# Antibody variants against a pyridoxamine 5'-phosphate oxidase domain protein

The target was pyridoxamine 5'-phosphate oxidase N-terminal domain-containing protein: MSNPPLPEEAVAMLKKPNPAVIATLRSDGQPVSTATWYLWDDGRILINMDKGRKRLDHIRADPRVTLTVLDEDNWYTHVSIIGHVAELRDDTDLSGIDRLAQQYLGKEYPQRDRGRVSAWIEIDRWHGWGAHKDNSQPG

The starting antibody Fv, numbered sequentially along each chain, was: VH: EVTLKESGPALVKPTQTLTLTCTFSGFSLTTFGVAVGWIRQPPGKALEWLANIFWDDDKDYNPSLKNRLTISKDTSKNQVVLTMTNMDPVDTATYYCARLKGSVITVWGQGTMVTVSS VL: DIQMTQSPSSLSASVGDRVTITCLASEDIYDFLAWYQQKPGKAPKLLIYAYDVLQSGVPSRFSGSGSGTDYTLTISSLQPEDFATYYCQQDLYYPWTFGGGTKVEIK

A model of the two together, with the target as the first chain:
Amino acid sequence: MSNPPLPEEAVAMLKKPNPAVIATLRSDGQPVSTATWYLWDDGRILINMDKGRKRLDHIRADPRVTLTVLDEDNWYTHVSIIGHVAELRDDTDLSGIDRLAQQYLGKEYPQRDRGRVSAWIEIDRWHGWGAHKDNSQPG
Amino acid sequence: EVTLKESGPALVKPTQTLTLTCTFSGFSLTTFGVAVGWIRQPPGKALEWLANIFWDDDKDYNPSLKNRLTISKDTSKNQVVLTMTNMDPVDTATYYCARLKGSVITVWGQGTMVTVSS
Amino acid sequence: DIQMTQSPSSLSASVGDRVTITCLASEDIYDFLAWYQQKPGKAPKLLIYAYDVLQSGVPSRFSGSGSGTDYTLTISSLQPEDFATYYCQQDLYYPWTFGGGTKVEIK
């Protein structure tokens, strides 16, 4: 695991509409993971979720998260992030989810009538594999 | 390898309907997040976005041309068709189709020149 | 609609020169900006997306910078093959809009 900042090449990979998995912790310490969209946002990771999602409850109780991002063009290449949610914001005008939808879909998010929350993850440590192998790996 | 190729008439008379076909290979328009778009460029002028059709059959059109444009796809033939009604000499341009991944135009076709004149 | 104002409209430079081209969006586009190179008689070619990410196969002398409404394409050492017209494009808001282009001529 390496300290931020991530190298330029890893950041460039993260700006693609990659498959990603986020893991959060339940109150009993059980890890829970699910697929998610994300967006690189000026040194942080933006995610967005429905207000009713259990993941949001877990984040409020324990902000520690991991995000694993697999390169959409080469599954062997990936970046794993250890971080924490530093900011939660109601996405009242849906502009947050629309930024993610634009990256992944090329259009605005289709569901307009549910409450959403944006979360910004600050990166504490990172690990790369394949093309983005970090210096913490034995040579 | 991803490729796209435009086909259609090189010459169209004013008021006629233009039909352009984009035939592509190296990707499927059924893949999540993939779209095909059309962009045109009048001779010596800037690029203008026309329309997108998405993997889920959703469509977006340039509002300035919305009443004149129709986009459709046949995913079994790897084709996208653009129809533009009521052609006018100002519509003379090179027409490109292109593959989109998310919002990014990743690959362009070679373009086809369409001249609108009597 | 987002207006994309590109400047200069043309420039002449010598091989080896550092060239900068600017693109101004009429409102914040949150880094959703692409740069294209177009040579005469050819289709545009993607150089940069997400304002600063080089497309695969693009030489490292090309770079993008900026934020908010102000974006710049830089060619650090101009080469003879860089004679072309360059366009910026925002891809956040529909209709997607392009800058007016910058023609780069080599002396």

All structures and changes in binding below were predicted by computation, and none was checked by experiment.

## The heavy-chain loops near target Y104 and L105

The first candidate changed G to K at heavy-chain position 33, where the glycine only grazed target Y104. With this mutation, the modelled complex appeared far less stable than that of the parent, the best design so far. No reliable binding pose emerged. A long, charged side chain may not have fitted where there had been none.

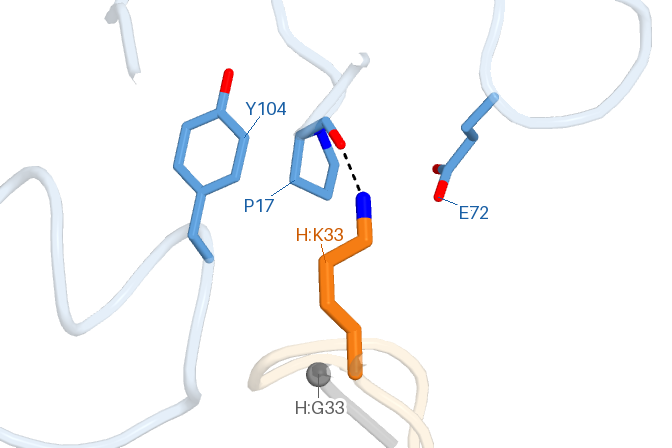
G to K at heavy-chain position 33, with the old residue in gray, the new one in orange, and target P17, E72 and Y104 in blue. Only one of the repeated predictions is pictured each time, with dashes for its possible hydrogen bonds; the discussion ignores those that don't recur across predictions.

Next came T to N at heavy-chain position 30 with W to F at heavy-chain position 55. T30 had no lasting target contact, while W55 lay against target L105. Assessed against the target, the pair showed a large loss in predicted affinity. The antibody could not be placed with confidence. Shrinking the aromatic cover over L105 was a plausible cause, though neither mutation was tried alone.

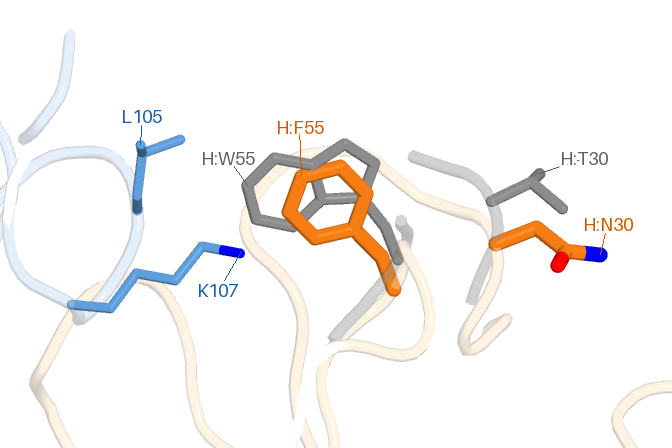
W to F at heavy-chain position 55 and T to N at heavy-chain position 30, with target L105 and K107.

## Around target K15, R99 and Q102

Another candidate combined A to S at heavy-chain position 35 with Y to R at light-chain position 93. Neither original residue touched the target consistently. Together, the mutations yielded a much tighter predicted binder, which became the parent. Heavy-chain S35 still made no steady contact, light-chain R93 brushed target Q102, and light-chain L92 stopped packing against Q102. These contacts did not explain the gain, and the credit could not be divided between the two mutations.

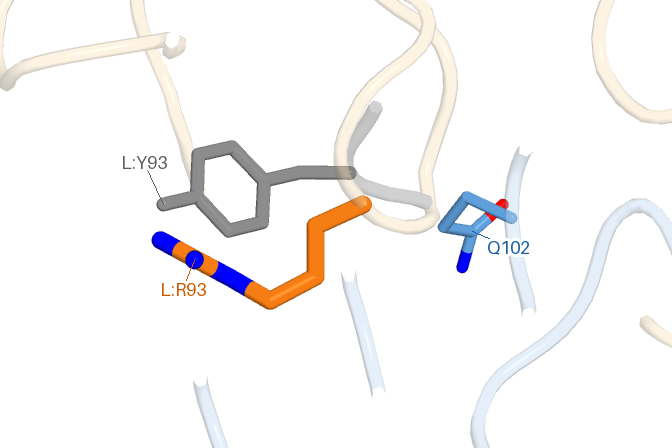
Y to R at light-chain position 93, with target Q102.

V to L at light-chain position 53 lengthened a side chain that rested on A12 and K15 in a target helix. Its predicted effect was to weaken binding. Leucine kept both contacts, but light-chain A50 lost its packing against target K15, and heavy-chain K101 lost its salt bridge to target D73. The extra bulk may have nudged the antibody out of its seat.

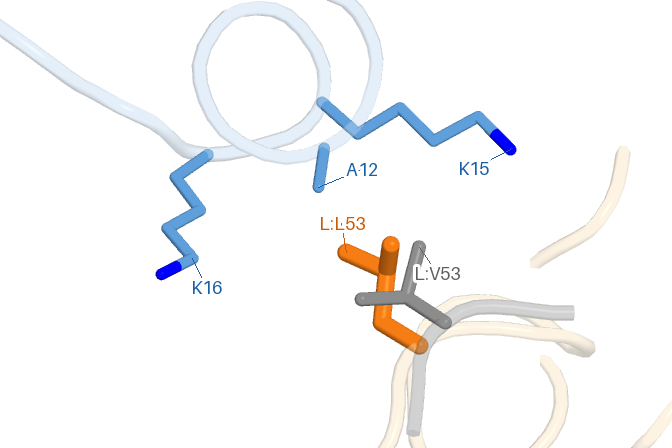
V to L at light-chain position 53, with target A12, K15 and K16.

F to Y at light-chain position 32 was paired with Y to R at light-chain position 49, in the framework. In the parent, F32 nestled against target L39, R99 and Q102, and Y49 skimmed target K15 and K16. Modelling suggested much poorer binding. Y32 hydrogen-bonded to the backbone of target R99 but packed only against Q102, while R49 hydrogen-bonded to the backbone of target K15. The new bonds apparently did not repay the lost packing, and an arginine beside two target lysines may have added repulsion.

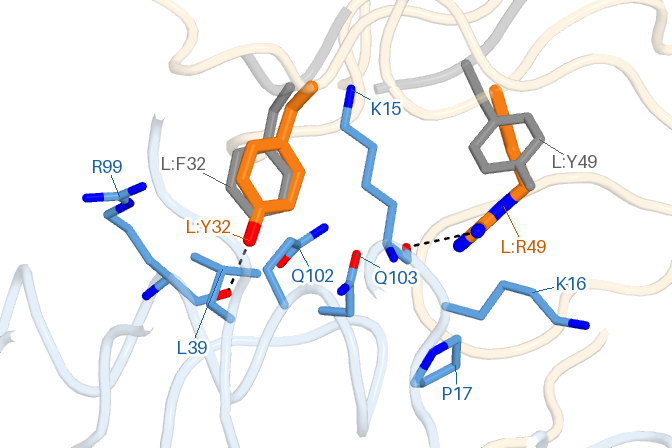
F to Y at light-chain position 32 and Y to R at light-chain position 49, with target residues including K15, K16, L39, R99 and Q102.

F to Y at light-chain position 32 was also tried with Y to D at light-chain position 30. Y30 leaned on target R99, which F32 touched along with L39 and Q102. Carrying both mutations, the predicted complex looked far less stable than the parent's, and its geometry was uncertain. Aspartate can pair with arginine, but it offers no ring to pack against. Either that loss or the tyrosine shared with the previous candidate could have been responsible.

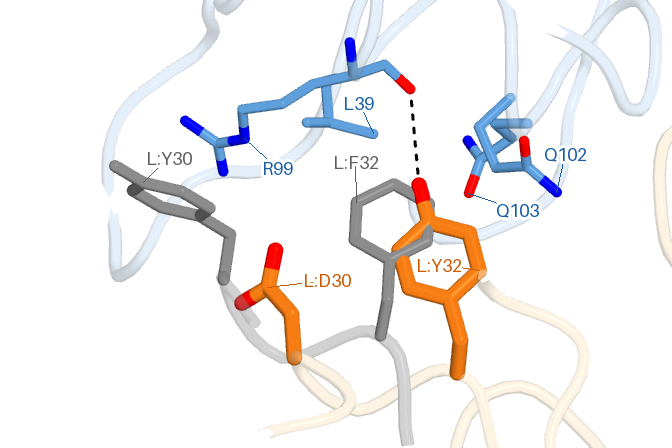
F to Y at light-chain position 32 and Y to D at light-chain position 30, with target L39, R99, Q102 and Q103.

## Charged residues in the CDR3 loops

K to Y at heavy-chain position 101 replaced a lysine that formed salt bridges with E72 and D73 in a target loop. This candidate registered a loss in computed affinity. The tyrosine packed against target P17 and E72 and hydrogen-bonded to E72, but a neutral ring was probably a poor substitute for a positive charge beside two acidic residues.

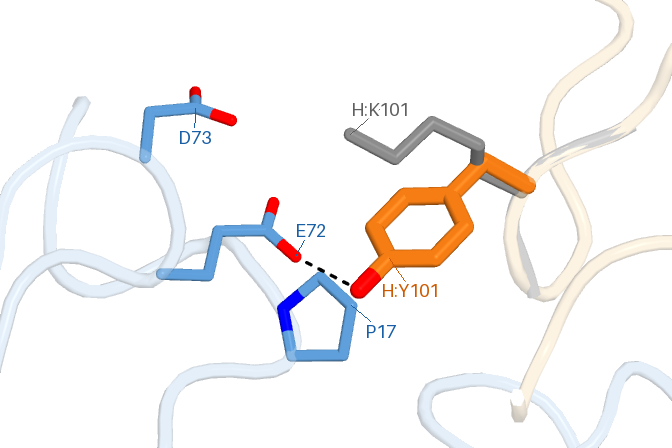
K to Y at heavy-chain position 101, with target P17, E72 and D73.

D to E at light-chain position 91 added one carbon to a residue that, in the parent, lightly touched target Q102. The mutation gave a looser predicted binder. Glutamate kept the same charge and the same faint contact, so the interface offered no clear reason.

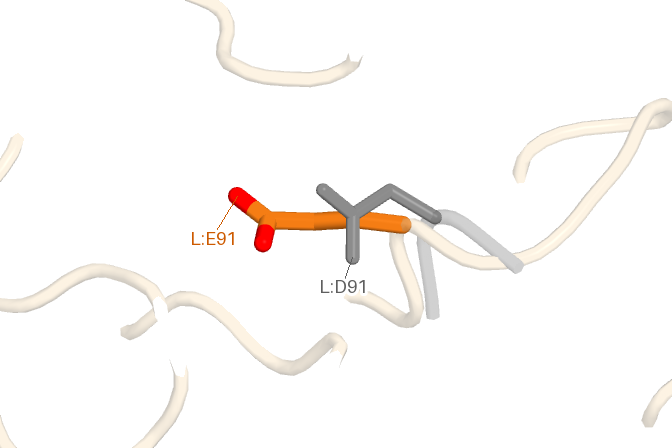
D to E at light-chain position 91, with no target residue near enough to draw.

## Along the target from Q102 to K107

F to Y at heavy-chain position 32 added a hydroxyl to a CDR-H1 ring that sat against target L105. Its expected effect was to leave binding about the same, and the parent was kept. Tyrosine made the same contact, suggesting that the ring did the work and the hydroxyl was merely tolerated.

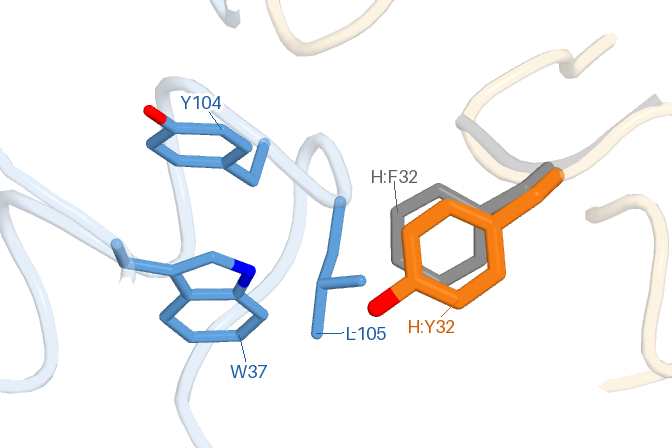
F to Y at heavy-chain position 32, with target W37, Y104 and L105.

F to E at heavy-chain position 54 replaced a CDR-H2 ring lying across target G106 and K107. The calculation pointed to much poorer binding, with no dependable pose. Although glutamate could in principle attract K107, a flat, nonpolar face probably suited the glycine backbone and the lysine's hydrocarbon stem better.

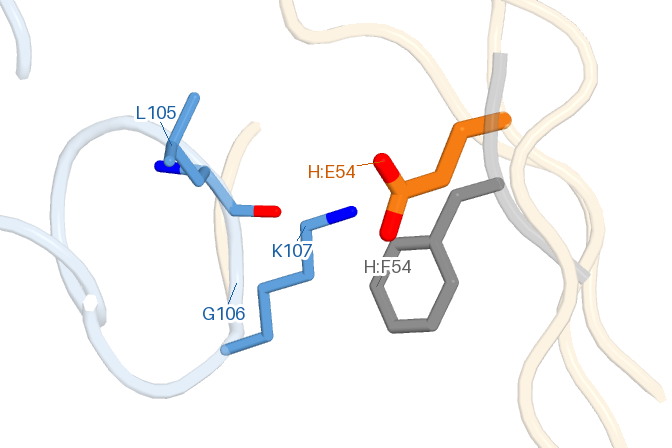
F to E at heavy-chain position 54, with target L105, G106 and K107.

The next candidate joined D to Y at heavy-chain position 58 with F to Q at light-chain position 32. D58 packed against target K107 and formed a salt bridge with it, while F32 covered target L39, R99 and Q102. With these mutations, the computed complex appeared far less stable than the parent's. Its contacts could not be read reliably. A charge pair and an aromatic contact had been removed at once, and either might have accounted for the drop.

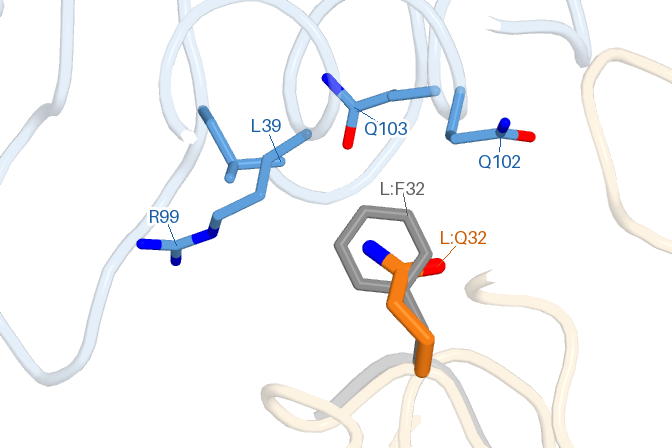
F to Q at light-chain position 32, laid onto the parent's pose, with target L39, R99, Q102 and Q103.

S to G at heavy-chain position 103 altered a CDR-H3 residue that packed against target Q102 and shared a backbone-to-backbone hydrogen bond with it. Evaluated against the target, the candidate showed a large fall in predicted affinity. Glycine only skimmed target Q102 and G106, and the hydrogen bond disappeared, although heavy-chain W55 gained contact with target K107. Glycine has the backbone atoms needed for that bond, so its greater flexibility may have let the loop drift.

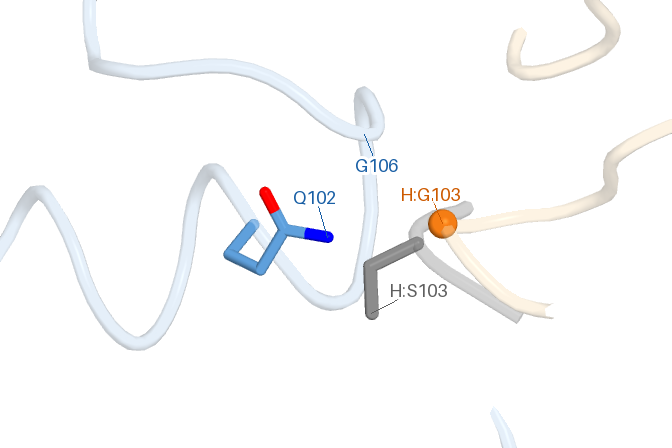
S to G at heavy-chain position 103, with target Q102 and G106.

G to D at heavy-chain position 33 returned to the glycine at the edge of target Y104. This produced a far looser predicted binder that lacked a trustworthy pose. Nearby target E72 might have repelled aspartate, but lysine had fared badly here too. A shortage of room, or a backbone shape that needs glycine, would fit both results.

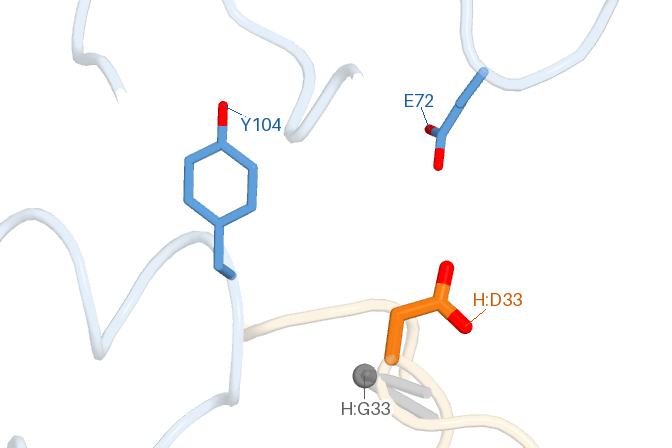
G to D at heavy-chain position 33, with target E72 and Y104.

W to F at light-chain position 96 shrank a CDR-L3 ring that made glancing contact with target Q102 and G106. Its predicted effect was to strengthen binding, and this candidate became the parent. F96 just reached target Q102, while heavy-chain W55 gained packing against target K107. The smaller ring may have let the neighboring loops settle closer. The W55 contact was no guarantee of a gain, however, since it had also appeared with glycine at heavy-chain position 103.

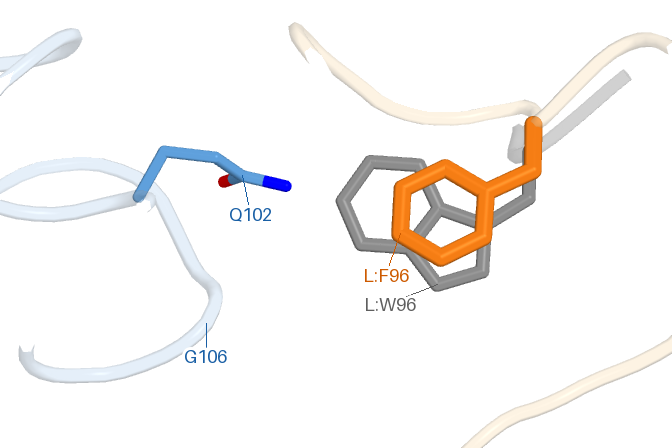
W to F at light-chain position 96, with target Q102 and G106.

## Heavy-chain CDR3 and CDR2

I to N at heavy-chain position 105 changed a CDR-H3 residue with no regular target contact. The prediction indicated much poorer binding, and no convincing pose was found. Direct contacts could not explain this. The isoleucine may have braced the loop through hydrophobic packing within the antibody, a job that polar asparagine would do badly.

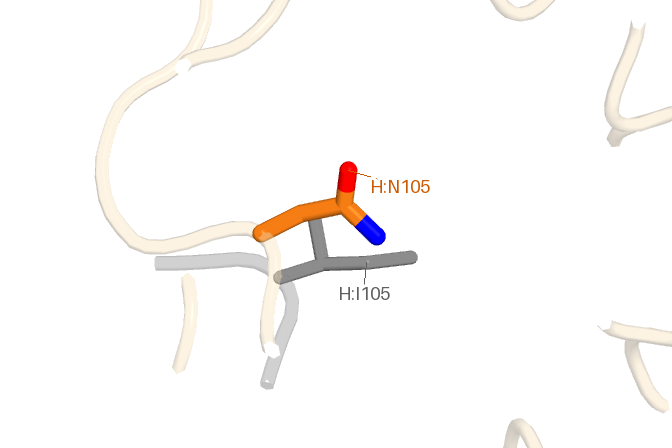
I to N at heavy-chain position 105, with no target residue near enough to draw.

F to Q at heavy-chain position 54 put a neutral, polar side chain in place of the ring over target G106 and K107. Carrying it, the modelled complex seemed far less stable than the parent's, and the antibody's placement was unclear. Because glutamine and glutamate both did poorly, the missing ring was a likelier explanation than charge.

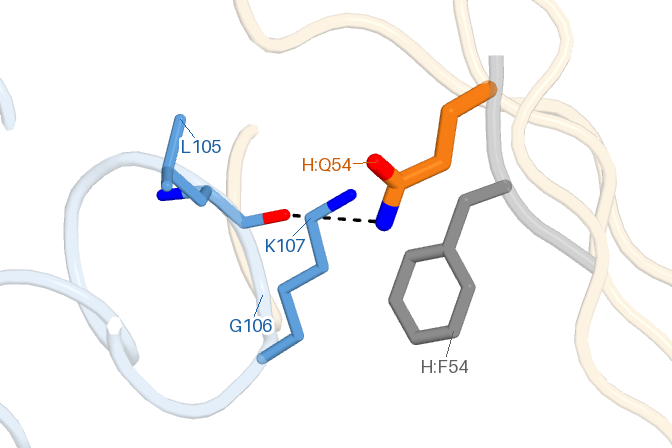
F to Q at heavy-chain position 54, with target L105, G106 and K107.

D to I at heavy-chain position 60 replaced a CDR-H2 aspartate that had no sustained contact with the target. The candidate showed a gain in predicted affinity and was carried forward. Isoleucine made only slight contact with target K107, too little to explain the result clearly. It may have given the lysine's stem a more nonpolar neighbor or steadied the loop.

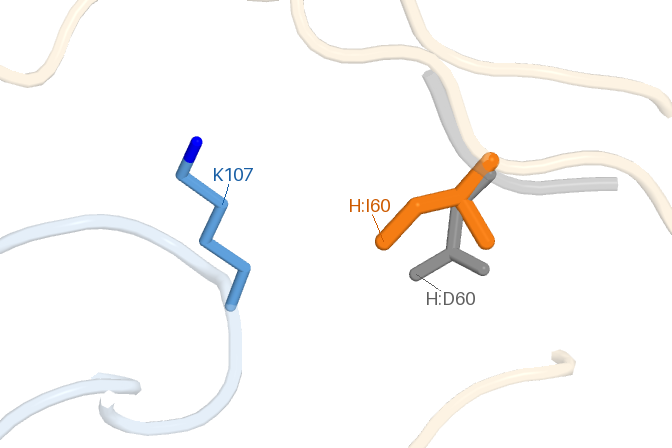
D to I at heavy-chain position 60, with target K107.

## The whole interface

That last candidate was the best overall, and it was predicted to bind far better than the starting antibody. It carried A to S at position 35 and D to I at position 60 in the heavy chain, plus Y to R at position 93 and W to F at position 96 in the light chain.

Its sequence was: VH: EVTLKESGPALVKPTQTLTLTCTFSGFSLTTFGVSVGWIRQPPGKALEWLANIFWDDDKIYNPSLKNRLTISKDTSKNQVVLTMTNMDPVDTATYYCARLKGSVITVWGQGTMVTVSS VL: DIQMTQSPSSLSASVGDRVTITCLASEDIYDFLAWYQQKPGKAPKLLIYAYDVLQSGVPSRFSGSGSGTDYTLTISSLQPEDFATYYCQQDLRYPFTFGGGTKVEIK

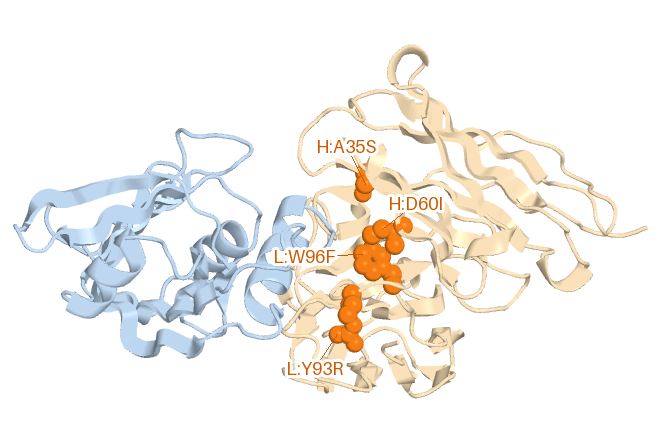
The final complex, with the target in pale blue, the antibody in pale orange, and side chains that differ from the start as orange spheres.

The predictions favored aromatic cover over target L105 to K107, supplied by heavy-chain F54, W55 and either F or Y at position 32. They also favored matched charges, with heavy-chain D56 and D58 facing target K107, heavy-chain K101 facing target E72 and D73, and light-chain D52 facing target K15, though only K101 was mutated alone. Around target R99 and Q102, the preferred design kept the rings of light-chain Y30 and F32 and the backbone hydrogen bond of heavy-chain S103. Light-chain D91 and Y94 added hydrogen bonds to target Q102 and G106, respectively.

The models argued against charged side chains in place of heavy-chain G33, polar replacements for heavy-chain F54 or I105, glycine at heavy-chain position 103, and longer side chains at light-chain positions 53 and 91. Predicted gains came from positions with little or no target contact, although several such positions were sensitive too. Overall, the predictions favored keeping the aromatic contacts and salt bridges intact while adjusting the residues around them.